The target is a sulfurtransferase TusA family protein from Rhodospirillales.

Target sequence: MGDTTVLDVKGLGCPVPILRANRAVKEMIPGDTLEILATDSDAPQDFEIFCDNTGHRYLGCEKQDDVFVIRLEIVT

Starting antibody Fv, with heavy (HC) and light (LC) chains each numbered sequentially: VH: QVQLQESGPGLVKPSETLSLTCTVSGSSLSSYEFHWVRQPPGKGLEGLGVIGVKSYTNYNSALMSRVTISKDNSKSQVSLKMSSLTAADTAVYYCAREGLDPEDVVWGQGTTVTVSS VL: DIQMTQSPSSLSASLGDRVTISCSASQGIFFALNWYQQKPDGTVKLLIYYASNLASGVPSRFSGSGSGTDYTLTISSLQPEDIATYYCQQDLRFLPTFGGGTKLEIK

Modelled complex:
Amino acid sequence: MGDTTVLDVKGLGCPVPILRANRAVKEMIPGDTLEILATDSDAPQDFEIFCDNTGHRYLGCEKQDDVFVIRLEIVT
Amino acid sequence: QVQLQESGPGLVKPSETLSLTCTVSGSSLSSYEFHWVRQPPGKGLEGLGVIGVKSYTNYNSALMSRVTISKDNSKSQVSLKMSSLTAADTAVYYCAREGLDPEDVVWGQGTTVTVSS
Amino acid sequence: DIQMTQSPSSLSASLGDRVTISCSASQGIFFALNWYQQKPDGTVKLLIYYASNLASGVPSRFSGSGSGTDYTLTISSLQPEDIATYYCQQDLRFLPTFGGGTKLEIK
Repeated sequence: MGDTTVLDVKGLGCPVPILRANRAVKEMIPGDTLEILATDSDAPQDFEIFCDNTGHRYLGCEKQDDVFVIRLEIVT
Repeated sequence: QVQLQESGPGLVKPSETLSLTCTVSGSSLSSYEFHWVRQPPGKGLEGLGVIGVKSYTNYNSALMSRVTISKDNSKSQVSLKMSSLTAADTAVYYCAREGLDPEDVVWGQGTTVTVSS
Repeated sequence: DIQMTQSPSSLSASLGDRVTISCSASQGIFFALNWYQQKPDGTVKLLIYYASNLASGVPSRFSGSGSGTDYTLTISSLQPEDIATYYCQQDLRFLPTFGGGTKLEIK
């Protein structure tokens, strides 16, 4: 069972959300979940590409009002 | 204010295990990740591995069978062990501390390790 | 691991010249690209982080640009203290990897 870390990047645009997520995942272990709160309309796609490039598992994206809630699982 | 000092043997024999220590002053270890990087004579920088805040490690894939990084928060020390040394492991070895932002990075002065019969 | 290819491996330029150093990653790195300067005495110093941000205390003649796999370090007007070897480093993956370095000399 992994922990969930919340990364709030609302109001921030490319490349800042990805760079902060990259720093956050360095502090996490396999099985942990990173939940990203973003408003940049490019963020969901950027995080899919981030997972492809890093090997982490993209779990999905929900939109709640004007906020994208993106989740990924740390794989190593 | 923050200083990293590498220490260990200057000369080691092939097939032995290298043990290096990075002593950190002016900072705790708990909020930072630590890297070991080496530089063979006349060559470029080569990352060996990293240990994160939660002690999770990741190693250079070419060296991962021989490299172990650990830390001791109570002694403010980060350690490198490298087994099965060969002459190719002769290098200057650096430790570096990286904070949440990449600009928050501090390098040690490096320590020279020579692997020779 | 992500491989970083840096060019040229060495460069000789005159004081005041504009110098450009290139760095290419084996896959996209989303601006997670740092530039380091290593002086002849071995001292290593961060110049640029996240592809284009100047580190504190770094002269404005240094600049970085690029995206995707291709990144560039530029020195707008070469100064004597810029004699050094320059390394790019990707910081997207947990284990950062370095380019092969560019040794800069002044003729």

Every structure and binding outcome here comes from computation rather than experiment.

The first candidate has asparagine in place of LC Phe31, a CDR-L1 residue that rests against Pro15 in a target loop. Its predicted binding underperforms the starting design. No reliable binding pose emerges, which suggests that a small polar amide cannot stand in for an aromatic ring against proline.

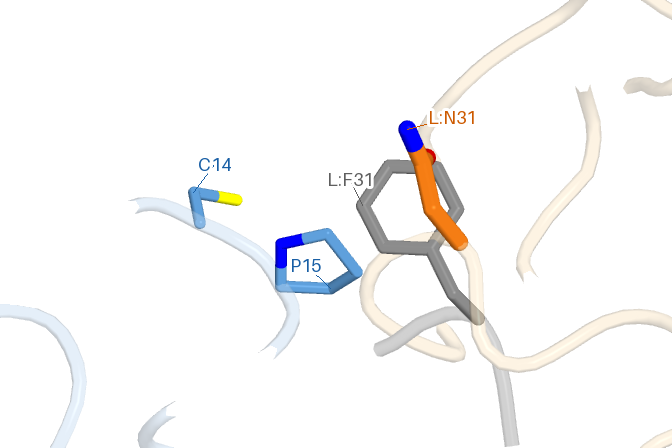
Asparagine in place of LC Phe31, with the old side chain gray, the new one orange and target Cys14 and Pro15 blue. Each close-up shows one of several predicted models, with close polar atoms joined by dashes; the discussion ignores those that don't recur across predictions.

Next comes tyrosine in place of LC Gln27, which hydrogen-bonds from CDR-L1 to the backbone of target Asn53. The substitution is predicted to leave binding about unchanged. Tyrosine only grazes Asn53, while LC Phe94 picks up target Val25. The hydrogen bond seems dispensable, and the starting design is kept.

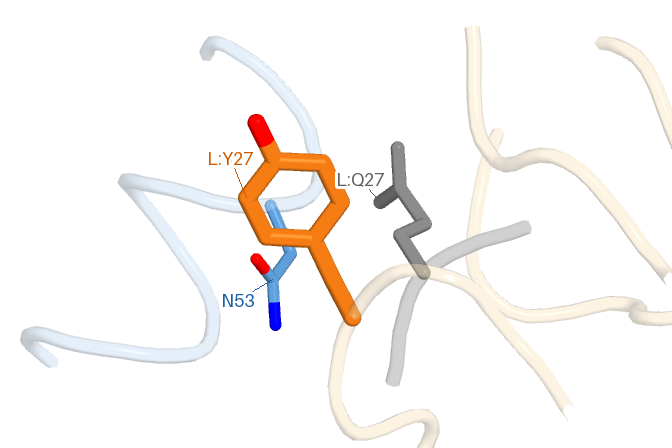
Tyrosine in place of LC Gln27, with target Asn53.

In CDR-H3, a candidate puts glutamate in place of HC Asp101, which just brushes target Arg23. On its own, this appears binding-neutral in the model. The longer acid forms a salt bridge with target Arg20, but the cost of shedding water may cancel the attraction. Aspartate stays.

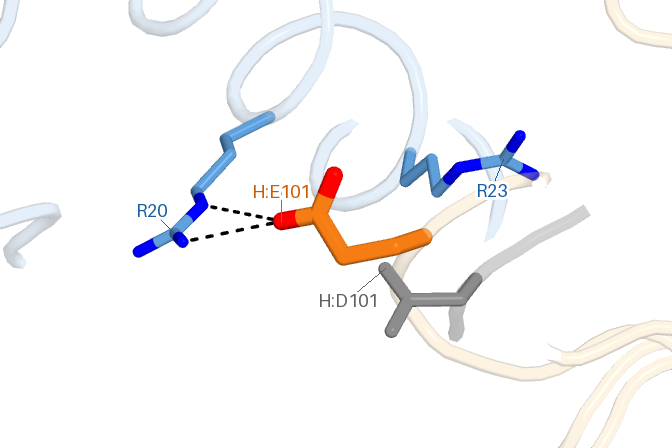
Glutamate in place of HC Asp101, with target Arg20 and Arg23.

One position earlier, glutamate goes in place of HC Leu100, whose backbone hydrogen-bonds to target Arg23. The variant is predicted to bind about as strongly as the starting design. The backbone bond survives, the acid finds no partner, and HC Tyr56 loses target Pro30 and Thr76. A main-chain bond plausibly tolerates different side chains. Leucine is kept.

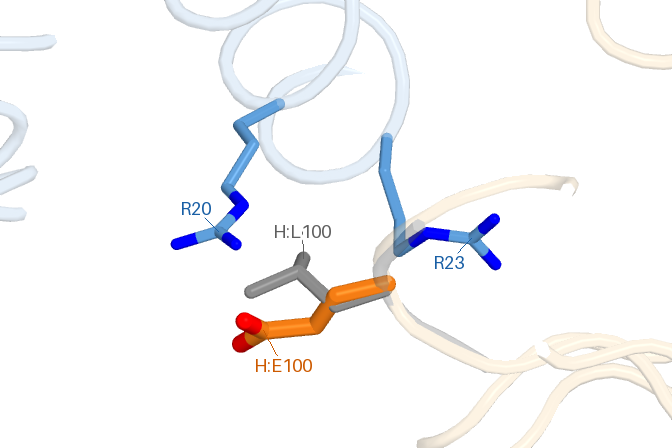
Glutamate in place of HC Leu100, with target Arg20 and Arg23 and the old binder overlaid on the new pose.

Another candidate has valine in place of LC Phe30, which lies in CDR-L1 against the target's helical residues Ile18, Asp46 and Ile49. It is predicted to be about as good a binder as the starting design, and is not adopted. Valine keeps Ile18 and trades the others for Asn53, so this nonpolar position apparently needs no aromatic ring.

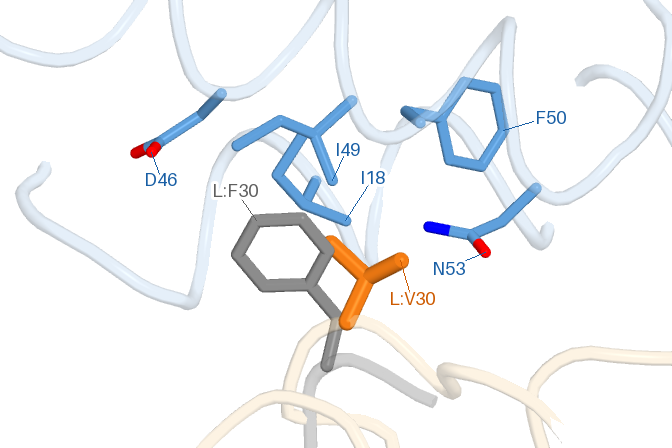
Valine in place of LC Phe30, with target Ile18, Asp46, Ile49, Phe50 and Asn53.

The same site then takes methionine in place of LC Phe30, the ring that meets target Ile18, Asp46 and Ile49. Predicted binding outperforms the starting design, making this the best design so far. Methionine keeps both isoleucines and exchanges Asp46 for target Phe50. Its flexible chain probably fits this hydrophobic patch better than a rigid ring or a short valine.

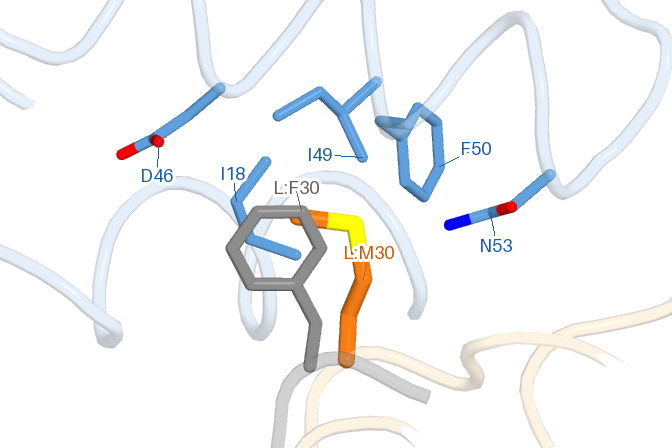
Methionine in place of LC Phe30, with target Ile18, Asp46, Ile49, Phe50 and Asn53.

The next candidate pairs arginine in place of HC Tyr56 with isoleucine in place of LC Leu92. The tyrosine, in CDR-H2, covers target loop residues Ile29 and Pro30; the leucine, in CDR-L3, meets target Phe50, Asn53 and Thr54. Together they are predicted to leave binding much the same, and neither is kept. Arginine hydrogen-bonds to the backbone of target Met28 and Thr76, while isoleucine retains Phe50 and Thr54. Each may be neutral, or their effects may cancel.

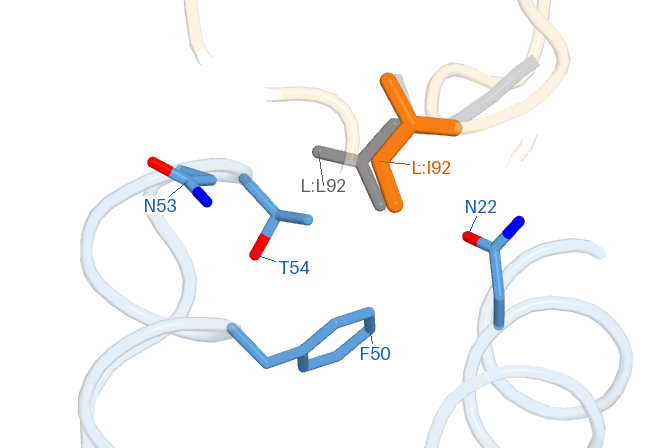
Isoleucine in place of LC Leu92, with target Asn22, Phe50, Asn53 and Thr54.

Another pair puts leucine in place of LC Met30, which touches target Ile18, Ile49 and Phe50, and phenylalanine in place of LC Tyr50, which lies in CDR-L2 against target Leu19 and Arg23. The combination appears to disfavor binding in the model and is dropped. Leucine keeps methionine's partners, but the new phenylalanine leaves Arg23 and contacts target Pro15, Ile18 and Leu19. The pose shifts: HC Lys54 loses its salt bridge to target Asp32, and HC Glu33 gains one to Arg23. The missing tyrosine hydroxyl may matter, though neither substitution is tested alone.

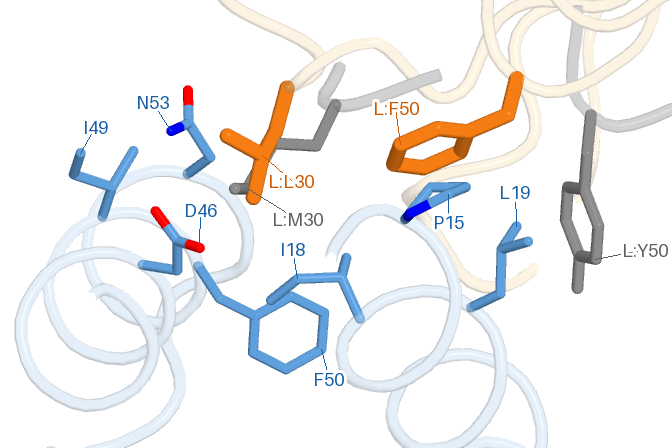
Leucine in place of LC Met30 and phenylalanine in place of LC Tyr50, with target Pro15, Ile18, Leu19, Ile49 and Phe50.

A candidate with tyrosine in place of LC Leu92 again changes the residue facing target Phe50, Asn53 and Thr54. It is predicted to bind less strongly than the best design so far. In a similarly shifted pose, residue 92 leaves those partners for packing and a backbone hydrogen bond with target Asn22. The ring is probably too bulky for a spot that accommodates leucine or isoleucine. Leucine stays.

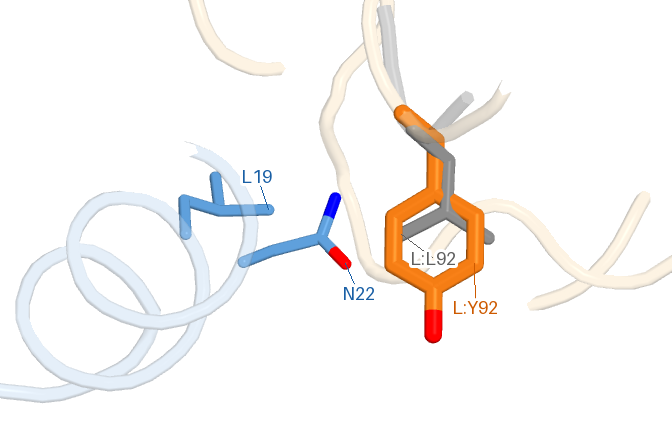
Tyrosine in place of LC Leu92, with target Leu19 and Asn22 and the old binder overlaid on the new pose.

Valine in place of HC Tyr56 removes the ring over target Ile29 and Pro30. The variant is predicted to be about as good a binder as the best design so far, and is not adopted. Valine settles against target Glu27, and the pose shifts in much the same way. Neither the ring nor the HC Lys54 salt bridge seems essential, and the shift alone need not be costly.

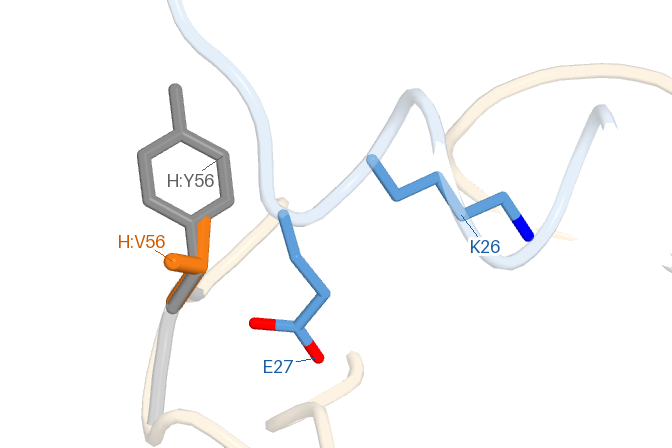
Valine in place of HC Tyr56, with target Lys26 and Glu27 and the old binder overlaid on the new pose.

The following candidate has threonine in place of LC Phe31, the partner of target Pro15. Its predicted binding underperforms the best design so far. Threonine makes no lasting target contact, and the pose moves. As with asparagine, a small polar side chain seems unable to replace the ring's nonpolar surface, so phenylalanine stays.

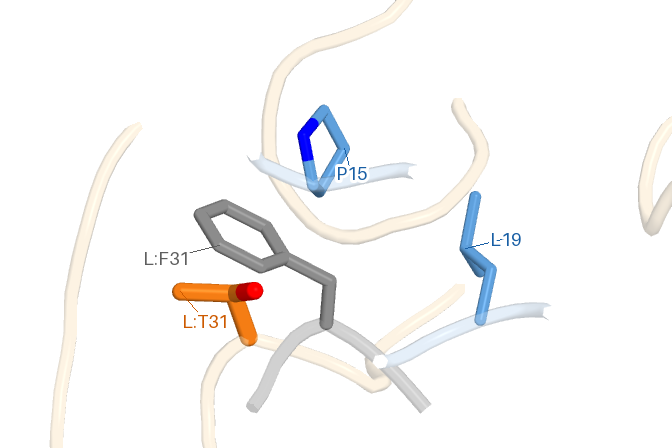
Threonine in place of LC Phe31, with target Pro15 and Leu19.

In CDR-L3, tryptophan goes in place of LC Phe94, which only grazes target Thr76. This is predicted to leave binding about unchanged, and is not kept. The larger ring lies against target Lys26, but LC Gly28 loses its backbone bond to target Asn53 and LC Tyr50 loses target Arg23, perhaps offsetting the gain.

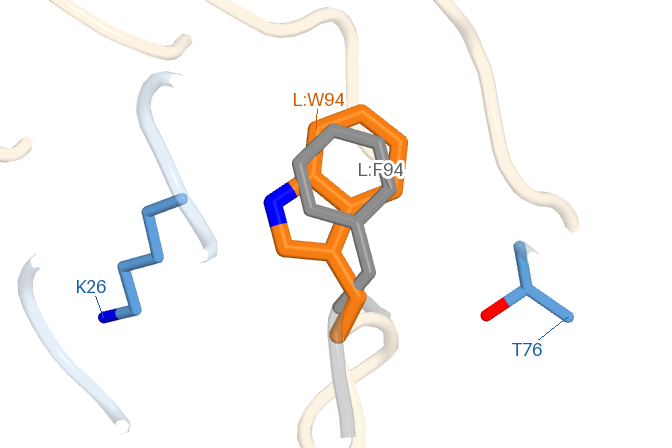
Tryptophan in place of LC Phe94, with target Lys26 and Thr76.

Glycine in place of LC Phe94 removes the side chain near target Thr76 altogether. Taken alone, it appears binding-neutral in the model. Glycine has no stable target contact, and the pose shifts. With both size extremes tolerated, this position probably contributes little. Phenylalanine remains.

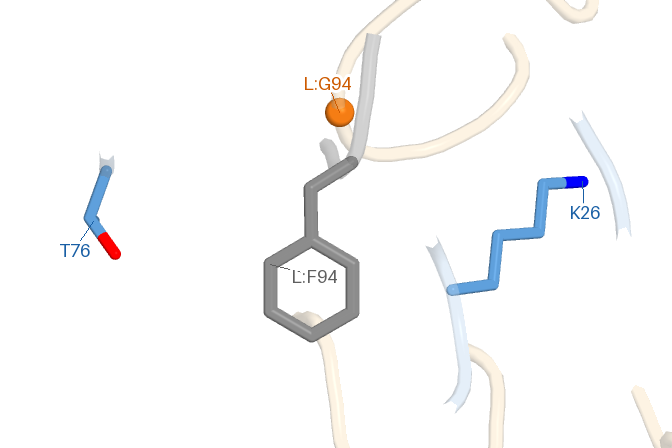
Glycine in place of LC Phe94, with target Lys26 and Thr76.

A further candidate combines arginine in place of HC Leu100 with asparagine in place of LC Ala32. The leucine touches target Glu27 and bonds through its backbone to target Arg23; the alanine, in CDR-L1, just brushes target Asn22. The variant is predicted to bind more strongly and becomes the best design so far. Arginine keeps the backbone bond, lies along Arg23, Ala24 and Glu27, and forms a salt bridge with Glu27. Asparagine hydrogen-bonds to Asn22, as does the LC Leu92 backbone, although LC Asp91 loses its salt bridge to target Lys26. Both new side chains complement this polar helix, but the credit cannot be divided.

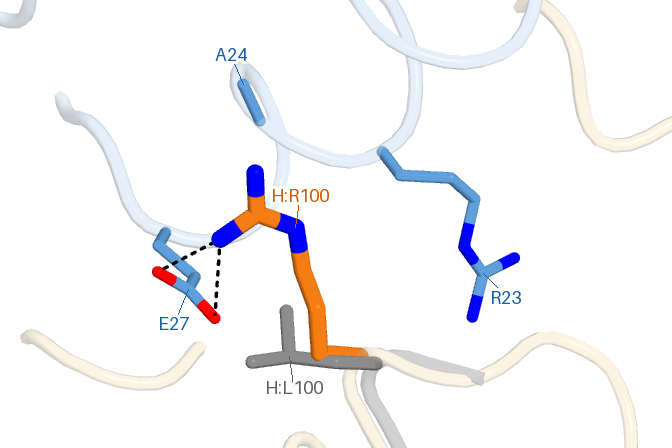
Arginine in place of HC Leu100, with target Arg23, Ala24 and Glu27.

Next is tryptophan in place of HC Asp101, which scarcely reaches target Arg23. Versus the best design so far, this is predicted to be the weaker binder, and it is dropped. Tryptophan lies against target Arg20 and HC Pro102 gains Arg23, so the contacts do not explain the loss. An acid may simply suit these arginines better.

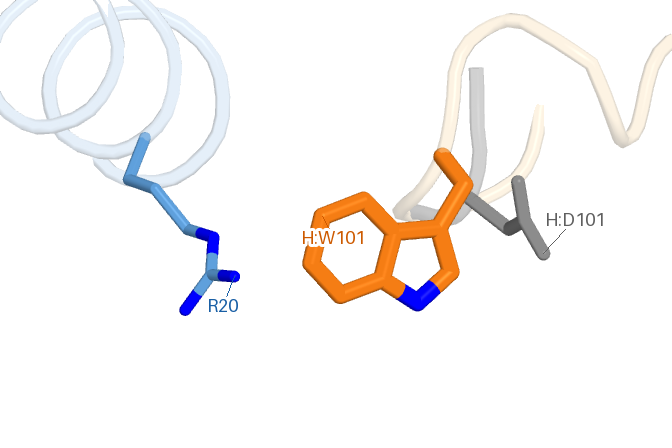
Tryptophan in place of HC Asp101, with target Arg20.

In CDR-L3, leucine goes in place of LC Arg93, which rests on target Thr54 and hydrogen-bonds to the backbone of target Asn53. Predicted binding far outperforms the best design so far, and the substitution is kept. Leucine retains Thr54 without the hydrogen bond, and LC Phe94 gains target Lys26. These modest changes hardly explain so large an effect; removing a positive charge near Lys26 may help.

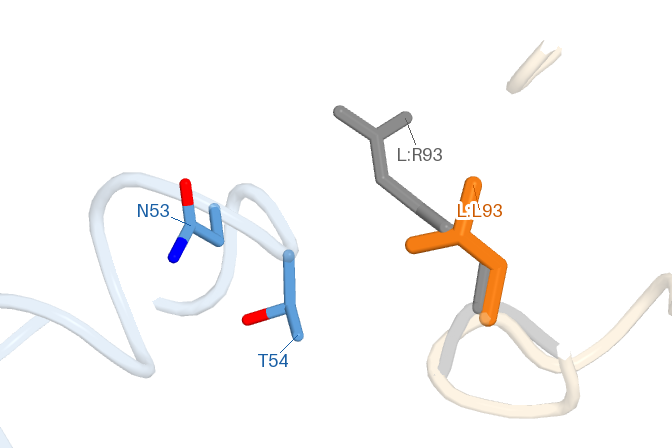
Leucine in place of LC Arg93, with target Asn53 and Thr54.

The best design overall carries HC Arg100 with LC Met30, Asn32 and Leu93, and is predicted to bind far better than the starting design.

Final sequence: VH: QVQLQESGPGLVKPSETLSLTCTVSGSSLSSYEFHWVRQPPGKGLEGLGVIGVKSYTNYNSALMSRVTISKDNSKSQVSLKMSSLTAADTAVYYCAREGRDPEDVVWGQGTTVTVSS VL: DIQMTQSPSSLSASLGDRVTISCSASQGIMFNLNWYQQKPDGTVKLLIYYASNLASGVPSRFSGSGSGTDYTLTISSLQPEDIATYYCQQDLLFLPTFGGGTKLEIK

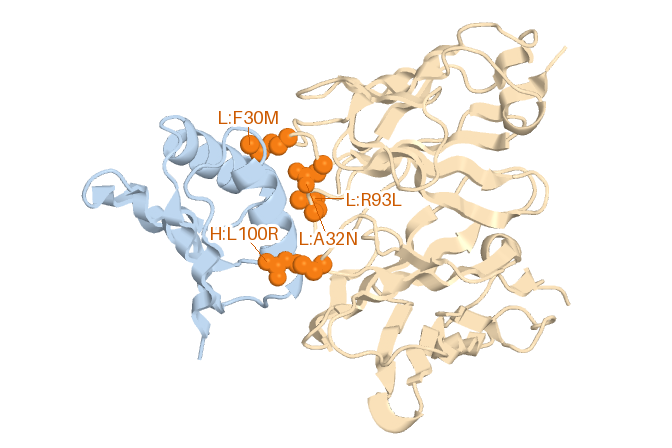
The final complex, with the target pale blue, the binder pale orange and side chains that differ from the start as orange spheres.

The predictions favor nonpolar LC side chains on the target's helical patch and neighboring loop: methionine at 30 against Ile18, Ile49 and Phe50, phenylalanine at 31 against Pro15, and leucines at 92 and 93 around Phe50 and Thr54. Along the target helix from Asn22 to Glu27, they favor polar partners, with HC Arg100 at Glu27 and LC Asn32 at Asn22 supported only as a pair.

They disfavor small polar residues at LC 31, tyrosine at LC 92, arginine at LC 93, tryptophan over an acid at HC 101, and LC Leu30 combined with LC Phe50. HC 56, LC 27 and LC 94 tolerate the substitutions tried, and an added salt bridge or contact does not by itself guarantee better predicted binding.